# Minibinder substitutions against a Streptomyces primase/polymerase domain protein

The target was a DNA primase/polymerase bifunctional N-terminal domain-containing protein from Streptomyces.

Target sequence: MTVSWAPRWMCSYSPEVRTVPAGRWWNAVRVPVALGAPALTALGDATGAVIKDGFGGIMYWLVPPGDGADWRMAGVQVLGAGCHVAVPPLRRTSGPGLYWRVPLSHDRYWTDTARLGAALTSAAQFPAPL

Starting binder: MKYRLVFADGFATITFPKASPKTKAKLTAITAKGIKLKYAIDLDEKVRKITIALPFNVKSVSLRVTDADGKTRKATVGNGKEATLEEE

This is the structural model for those sequences.
């Protein structure tokens, strides 16, 4: 069973960073790296795709559309309808700047929203010393 | 009839007249440390407003639009400001 590694609504054939509308096909969970890095470690192999902005100090998780909209976690923004999110080219998997910290895969680009919420909550209560 | 750029609260908002598929738009976000983050913006003729989420350390944004005739318009705004794009 072979499918495209990237959904068409996320595809960038340009070498440039492009804007992608959130809300219709996905929501973006935006967090500061100080929260996102420990959350990524907690998720381990359970994580889906993750965009990191090394210059901006933020990370984005991909979740299903509509998900996370009712979250009330400090430092966590859920970007949905009405927003566009900067997305790096599919082949950009290292910094500096904006890149796929965890690339899209043909079987998984979502992170389970409940698991992501738990990982972020845990990271906020137990911040790792840097 | 005119392109406008607003930057406030971590969002760049672009309002544009009827665009064609040949119109090209690029946004440059400038961080507090002077780093330039460049985004290509896809326009289509049915969209009149786009809001783009930017990192909170962005202090100003610049938008350049080249229309189908090759004419280029630009504006640069700091946080809390807005401007109409002017022909270069």
């Amino acid at each position: 069973m072979t499918v495209s590694w990237a959904p068409r609504w996320m595809c960038s054939y340009s070498p440039e960073v492009r804007t992608v509308p959130a809300g219709r096909w996905w929501n973006a969970v935006r967090v500061p790296v100080a929260l996102g890095a420990p959350a990524l470690t907690a998720l381990g192999d359970a994580t889906g795709a993750v965009i990191k902005d090394g210059f901006g100090g933020i990370m984005y998780w991909l979740v299903p559309p509509g998900d996370g909209a009712d979250w009330r976690m400090a430092g966590v923004q859920v970007l949905g309808a009405g927003c566009h999110v900067a997305v790096p080219p599919l082949r950009r998997t290292s910094g500096p700047g904006l890149y796929w910290r965890v690339p899209l895969s043909h079987d998984r680009y979502w992170t389970d929203t409940a698991r992501l919420g738990a990982a972020l909550t845990s990271a906020a209560q137990f911040p790792a010393p840097l | 009839m005119k392109y406008r750029l607003v930057f406030a609260d971590g969002f760049a908002t672009i309002t544009f007249p009827k665009a064609s598929p040949k119109t090209k738009a690029k946004l440059t976000a400038i961080t507090a440390k002077g780093i330039k983050l460049k985004y290509a913006i896809d326009l289509d003729e049915k969209v009149r407003k786009i809001t783009i989420a930017l990192p909170f350390n962005v202090k100003s944004v610049s938008l350049r639009v080249t229309d189908a005739d090759g004419k280029t318009r630009k504006a640069t705004v700091g946080n809390g400001k807005e401007a109409t794009l002017e022909e270069e």

All structures and outcomes below come from computational prediction, and real binding may differ.

## Binder strands facing target Val17, Thr19 and His84

Trial 1 introduced Tyr39Val and Ile52Gly into the binder, and predicted affinity decreased sharply. Tyr39 had packed against target Val17 and Ala86, and Ile52 against target Thr19. The variant could not be placed reliably, possibly because both substitutions removed hydrophobic surface.

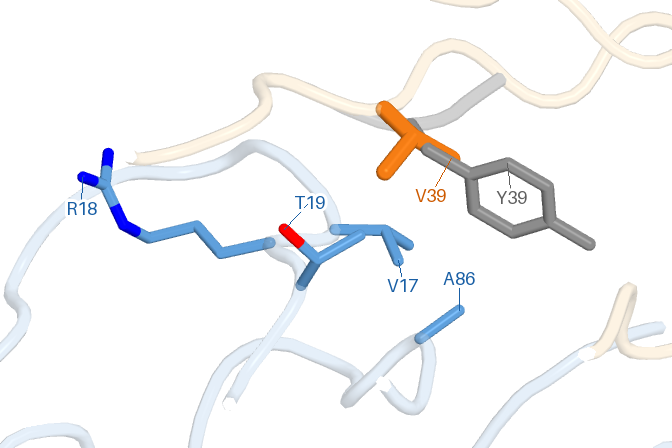
Tyr39Val with target Val17, Arg18, Thr19 and Ala86, showing the old side chain in gray, the new in orange and target residues in blue. Throughout, dashed lines are the polar contacts of just the one model drawn; the text goes by what most predictions agree on, which may be fewer bonds.

In trial 2, Ala53Trp and Leu54Trp greatly reduced predicted binding. The original residues had hydrogen-bonded through their backbones to target His84 and Arg30, respectively. No dependable pose emerged; adjacent indole rings may have been hard to accommodate at such close range.

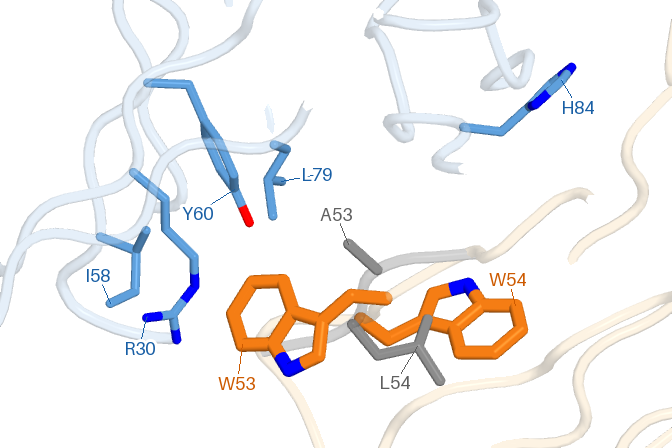
Ala53Trp and Leu54Trp with target Arg30, Ile58, Tyr60, Leu79 and His84.

Trial 3, Ile35Leu with Ala40His, was inferior by the score. Ile35 had contacted target Phe55, while Ala40 lay against target Glu16 and Arg18 and paired its backbone with target Val17 and Thr19. Histidine may have crowded this pairing, but the pose was too uncertain to tell.

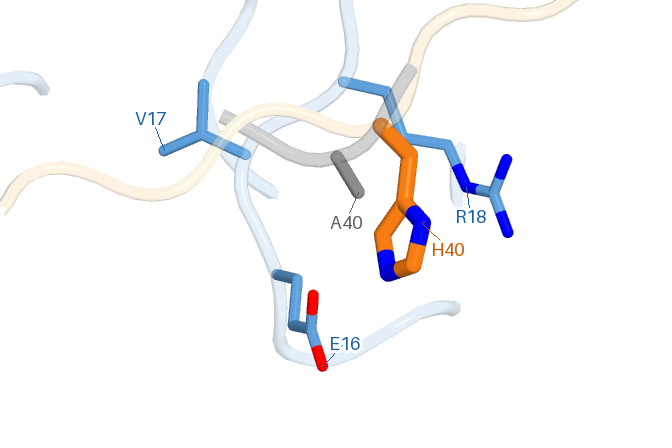
Ala40His with target Glu16, Val17 and Arg18.

With Ile35Phe and Ile41Ser in trial 4, predicted affinity increased substantially. Phe35 kept the contact with target Phe55, now between aromatic rings. Ser41 hydrogen-bonded to target Thr19, which isoleucine had only grazed. Either change could have contributed, and both were carried into the current lead.

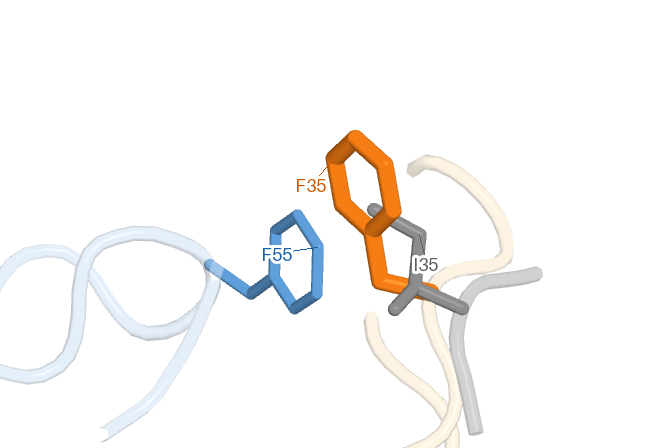
Ile35Phe with target Phe55.

## The charged patch at target Glu16 and Arg18

Trial 5 combined Phe35Arg and Ala40Glu, and predicted binding was reduced. Arg35 still lay against target Phe55, and Glu40 preserved the backbone pairing. However, Glu40 brought negative charge close to target Glu16, whose salt bridge with binder Lys26 disappeared. Repulsion plausibly contributed.

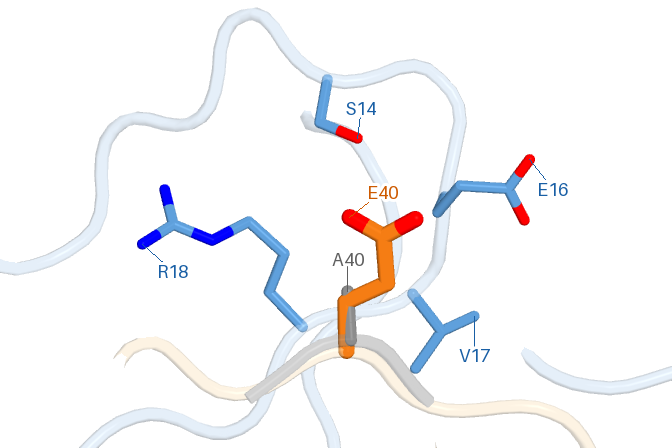
Ala40Glu with target Ser14, Glu16, Val17 and Arg18.

Asp42Glu and Leu54Ile, in trial 6, were far inferior by the score. Despite retaining the charge, Glu42 lost the salt bridge to target Arg18, suggesting that side-chain length mattered. Ile54 kept its backbone bond to target Arg30. Binder Gly10 gained a similar bond, but binder Lys26 and Ala40 lost target Glu16, and Ala40 no longer paired with target Val17.

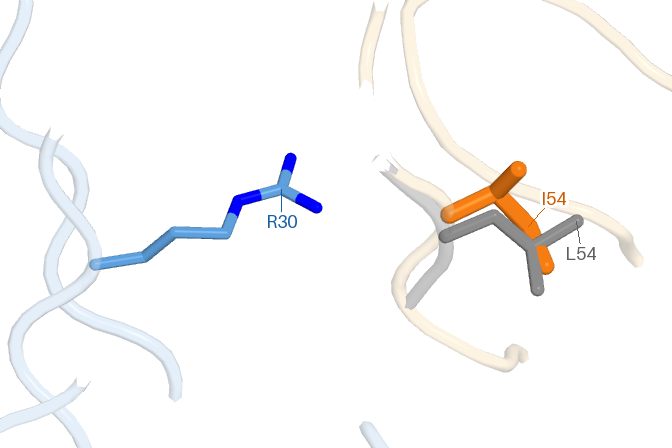
Leu54Ile with target Arg30.

Predicted affinity decreased steeply in trial 7, with Ala40Trp and Ile52Lys. The binder adopted a different pose, in which Trp40 contacted target Val17, Ala86 and Leu98 without alanine's backbone pairing. Lys52 found no stable partner, whereas isoleucine had rested on target Thr19. The new packing apparently did not compensate.

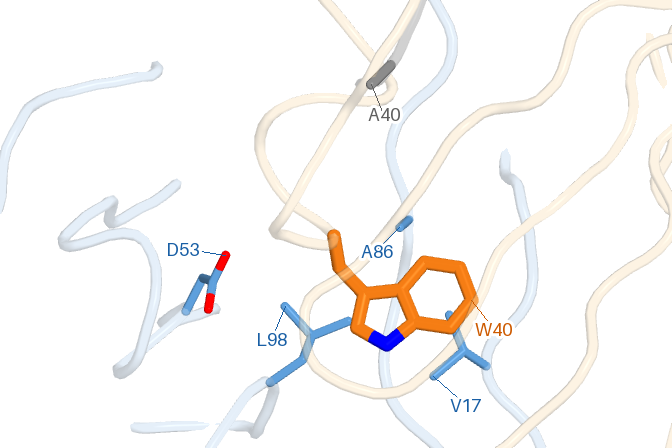
Ala40Trp with target Val17, Asp53, Ala86 and Leu98, the old binder superimposed on the new pose.

Trial 8 tested Lys26Asn and Tyr39Lys, which greatly reduced predicted binding. Neutral asparagine could not reproduce the salt bridge to target Glu16, and lysine replaced a ring that had covered target Val17, Thr19 and Ala86. Either loss might explain why no reliable complex was obtained.

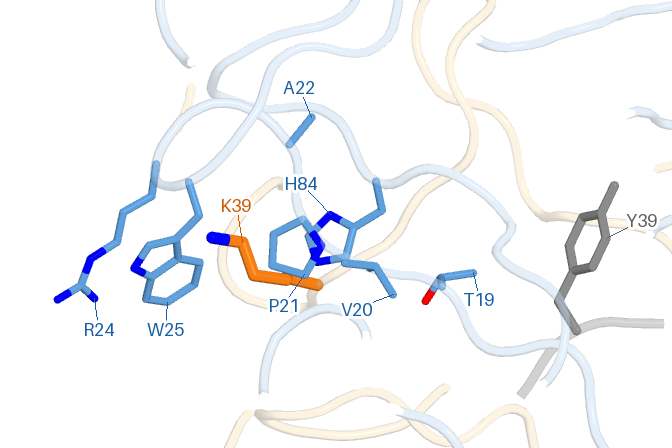
Tyr39Lys near target Thr19, Val20, Trp25 and His84, the variant superimposed on the earlier pose.

In trial 9, Lys38Val and Leu54Val scored as far inferior to the current lead. In a shifted pose, Val38 formed a backbone bond to target Thr19, where lysine had only brushed target Val17, but Val54 lost the backbone bond to target Arg30. Binder Tyr39 and Phe56 gained packing, while binder Phe11, Lys26 and Leu37 lost target Cys83, Glu16 and Phe55, respectively.

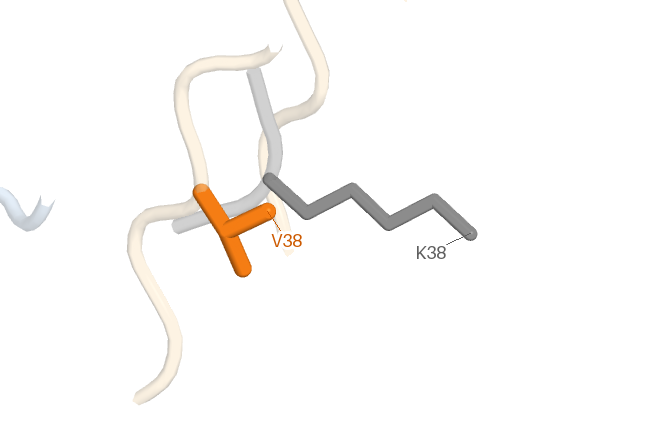
Lys38Val, with the old binder superimposed on the new pose and no target residue near enough to draw.

Lys26His and Asp42Trp caused a large decrease in predicted affinity in trial 10. Neither replacement maintained a target contact, so the salt bridges to target Glu16 and Arg18 were gone. Packing by binder Phe11 and Ala40 also diminished. In this pose, the patch appeared to favor complementary charges over rings.

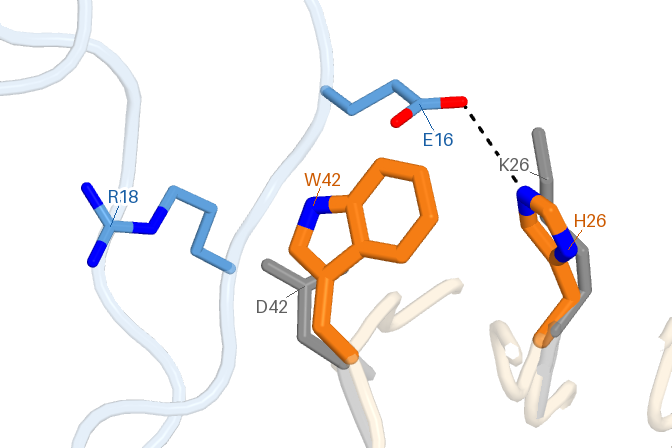
Lys26His and Asp42Trp with target Glu16 and Arg18.

## Binder residues 35 to 40

Trial 11 introduced Phe35Tyr and Tyr39Phe, and predicted binding was improved. The pose shifted: Tyr35 hydrogen-bonded to the backbone of target Val17 instead of packing on target Phe55, and Phe39 lay against target His84 rather than Val17, Thr19 and Ala86. Binder Asp9 gained a backbone bond to target Arg30, and binder Phe11 moved from target Cys83 to Arg30 and Gln77. Binder Lys26 lost its salt bridge, and binder Leu37 left target Phe55. Adding one hydroxyl and removing another may have favored this arrangement, although their effects were not separated. Both substitutions joined the current lead.

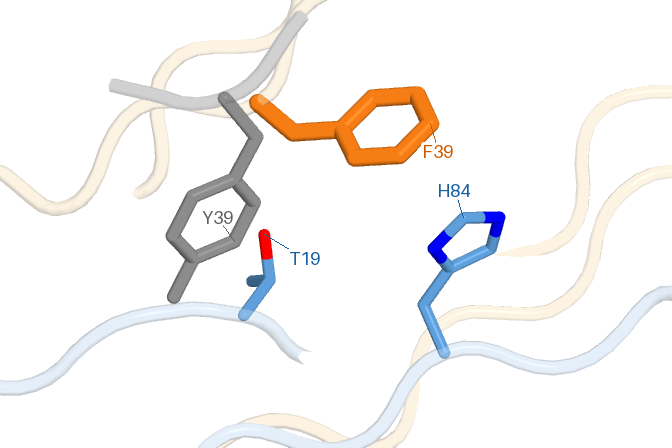
Tyr39Phe with target Thr19 and His84, the old binder superimposed on the new pose.

In trial 12, Leu37Gln and Ala40Leu sharply decreased predicted affinity. Leu37 had packed across target Val17, Arg18 and Thr19, whereas polar Gln37 made only glancing contacts. Leu40, at a position that had become disengaged, restored backbone pairing with target Val17 and Thr19. Binder Tyr35 and Phe39 took up contacts resembling the earlier pose, and binder Asp9 and Phe11 lost target Arg30. Leucine at 37 may therefore have helped hold the newer arrangement.

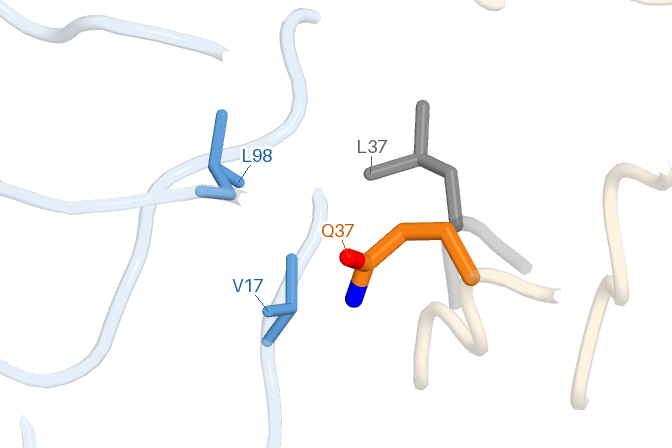
Leu37Gln with target Val17 and Leu98, the old binder superimposed on the new pose.

## The target strand from Cys83 to Ala86

Trial 13, Asp9Tyr with Ala53Leu, was far inferior by the score. Asp9 had bonded through its backbone to target Arg30. Ala53 had touched target Tyr60 and paired its backbone with target His84 and Ala86. The variant had no reliable pose, leaving the responsible substitution unidentified.

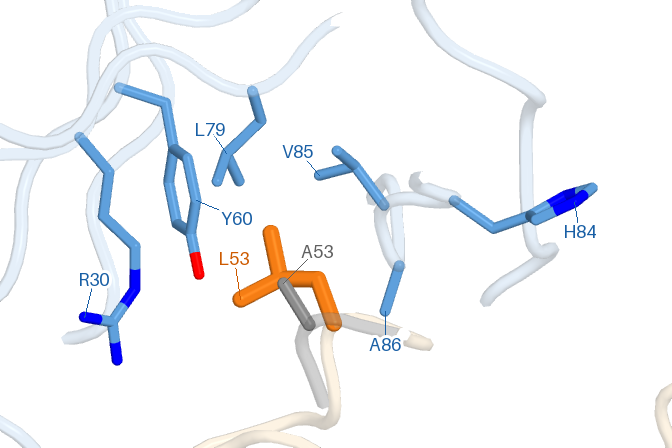
Ala53Leu with target Arg30, Tyr60, Leu79 and His84 to Ala86, the variant superimposed on the earlier pose.

Phe39Leu and Ala53Tyr greatly reduced predicted binding in trial 14. Leu39 contacted target Val17 and Thr19 instead of His84. Tyr53 kept the backbone pairing, packed on target Arg30, Leu79 and Cys83, and hydrogen-bonded to target Gln77. Binder Asp9 and Phe11 lost their contacts with Arg30, and Phe11 also lost Gln77, suggesting that tyrosine displaced existing interactions.

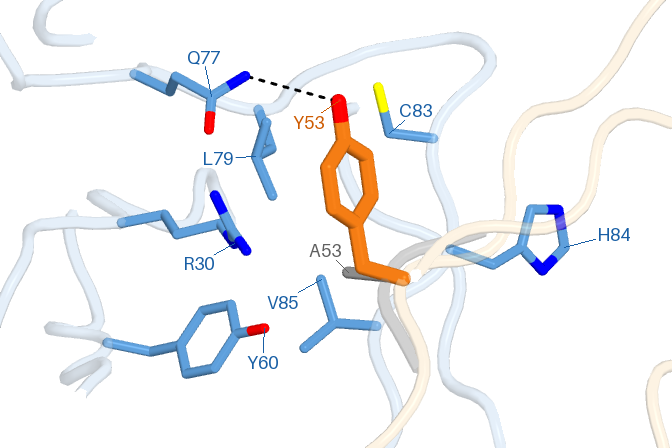
Ala53Tyr with target Arg30, Tyr60, Gln77, Leu79, Cys83 and His84.

With Phe39Lys and Pro55Ser in trial 15, predicted affinity decreased sharply. Phe39 had rested on target His84 and Pro55 on target Ala86. No credible pose remained, perhaps because flexible polar residues replaced rigid nonpolar ones.

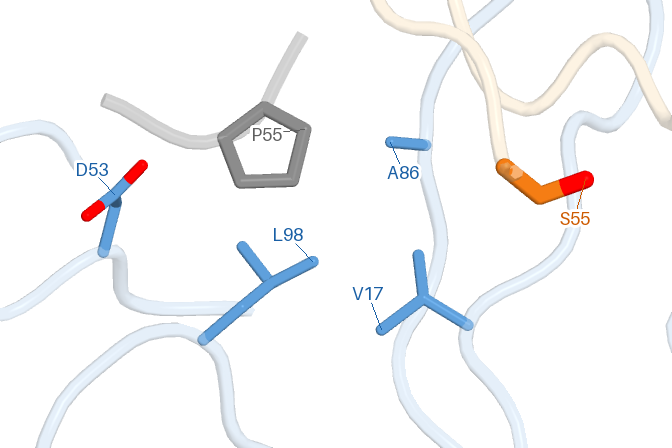
Pro55Ser with target Val17, Asp53, Ala86 and Leu98, the variant superimposed on the earlier pose.

Trial 16 paired Leu37Ala with Ala53Ile, and predicted binding was reduced. Ala37 retained only a marginal contact with target Val17. Ile53 preserved the backbone pairing and extended its packing from target Tyr60 to Leu79, Cys83 and Val85. However, binder Ile52 lost target His84, and binder Phe56 lost target Ile58. These losses may have outweighed the added packing.

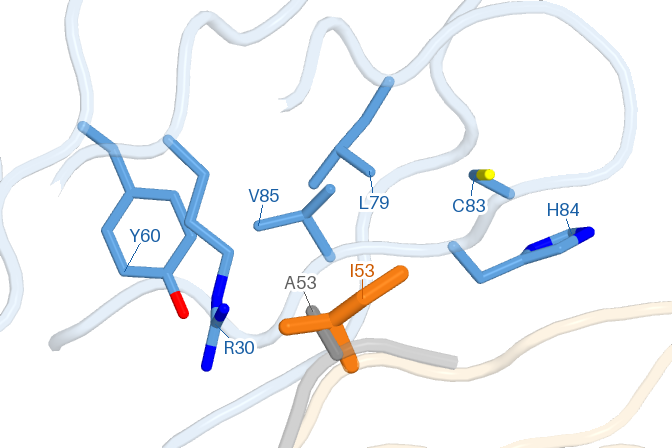
Ala53Ile with target Arg30, Tyr60, Leu79, Cys83, His84 and Val85.

## The interface as a whole

The best design was that of trial 11, which differed from the start by Ile35Tyr, Tyr39Phe and Ile41Ser. Its predicted binding was greatly improved overall, and its interface was modelled with confidence.

Final binder: MKYRLVFADGFATITFPKASPKTKAKLTAITAKGYKLKFASDLDEKVRKITIALPFNVKSVSLRVTDADGKTRKATVGNGKEATLEEE

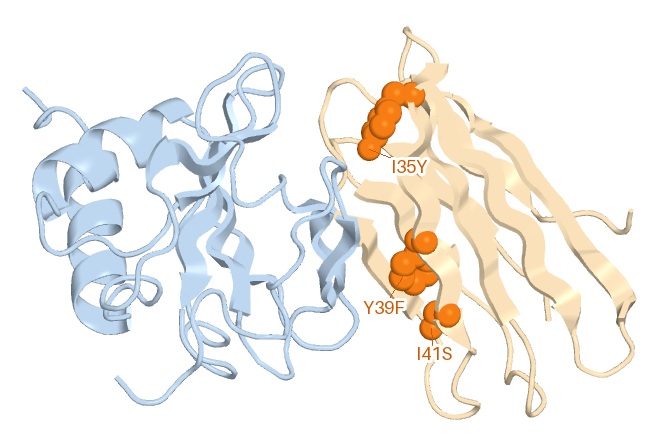
The final complex, with the target in pale blue, the binder in pale orange and side chains differing from the start as orange spheres.

The predictions favored a binder strand paired through Thr51 and Ala53 with the backbone of target Gly82, His84 and Ala86. Binder Phe39 and Ile52 packed on target His84, and binder Leu37 covered target Val17 to Thr19. Binder position 35 suited an aromatic residue, with tyrosine able to bond to the target backbone. On the flanks, binder Asp9 and Phe11 engaged target Arg30, while binder Pro55, Phe56 and Asn57 met target Ala86 and the region from Asp53 to Ile58.

Because substitutions were tested in pairs, individual preferences remained inferences. The predictions disfavored nonaromatic residues at binder position 39, polar or small ones at 37, and enlargement of binder Ala40 or Ala53, even when it added contacts. Salt bridges to target Glu16 and Arg18 appeared useful in the earlier pose, but the best design did without them.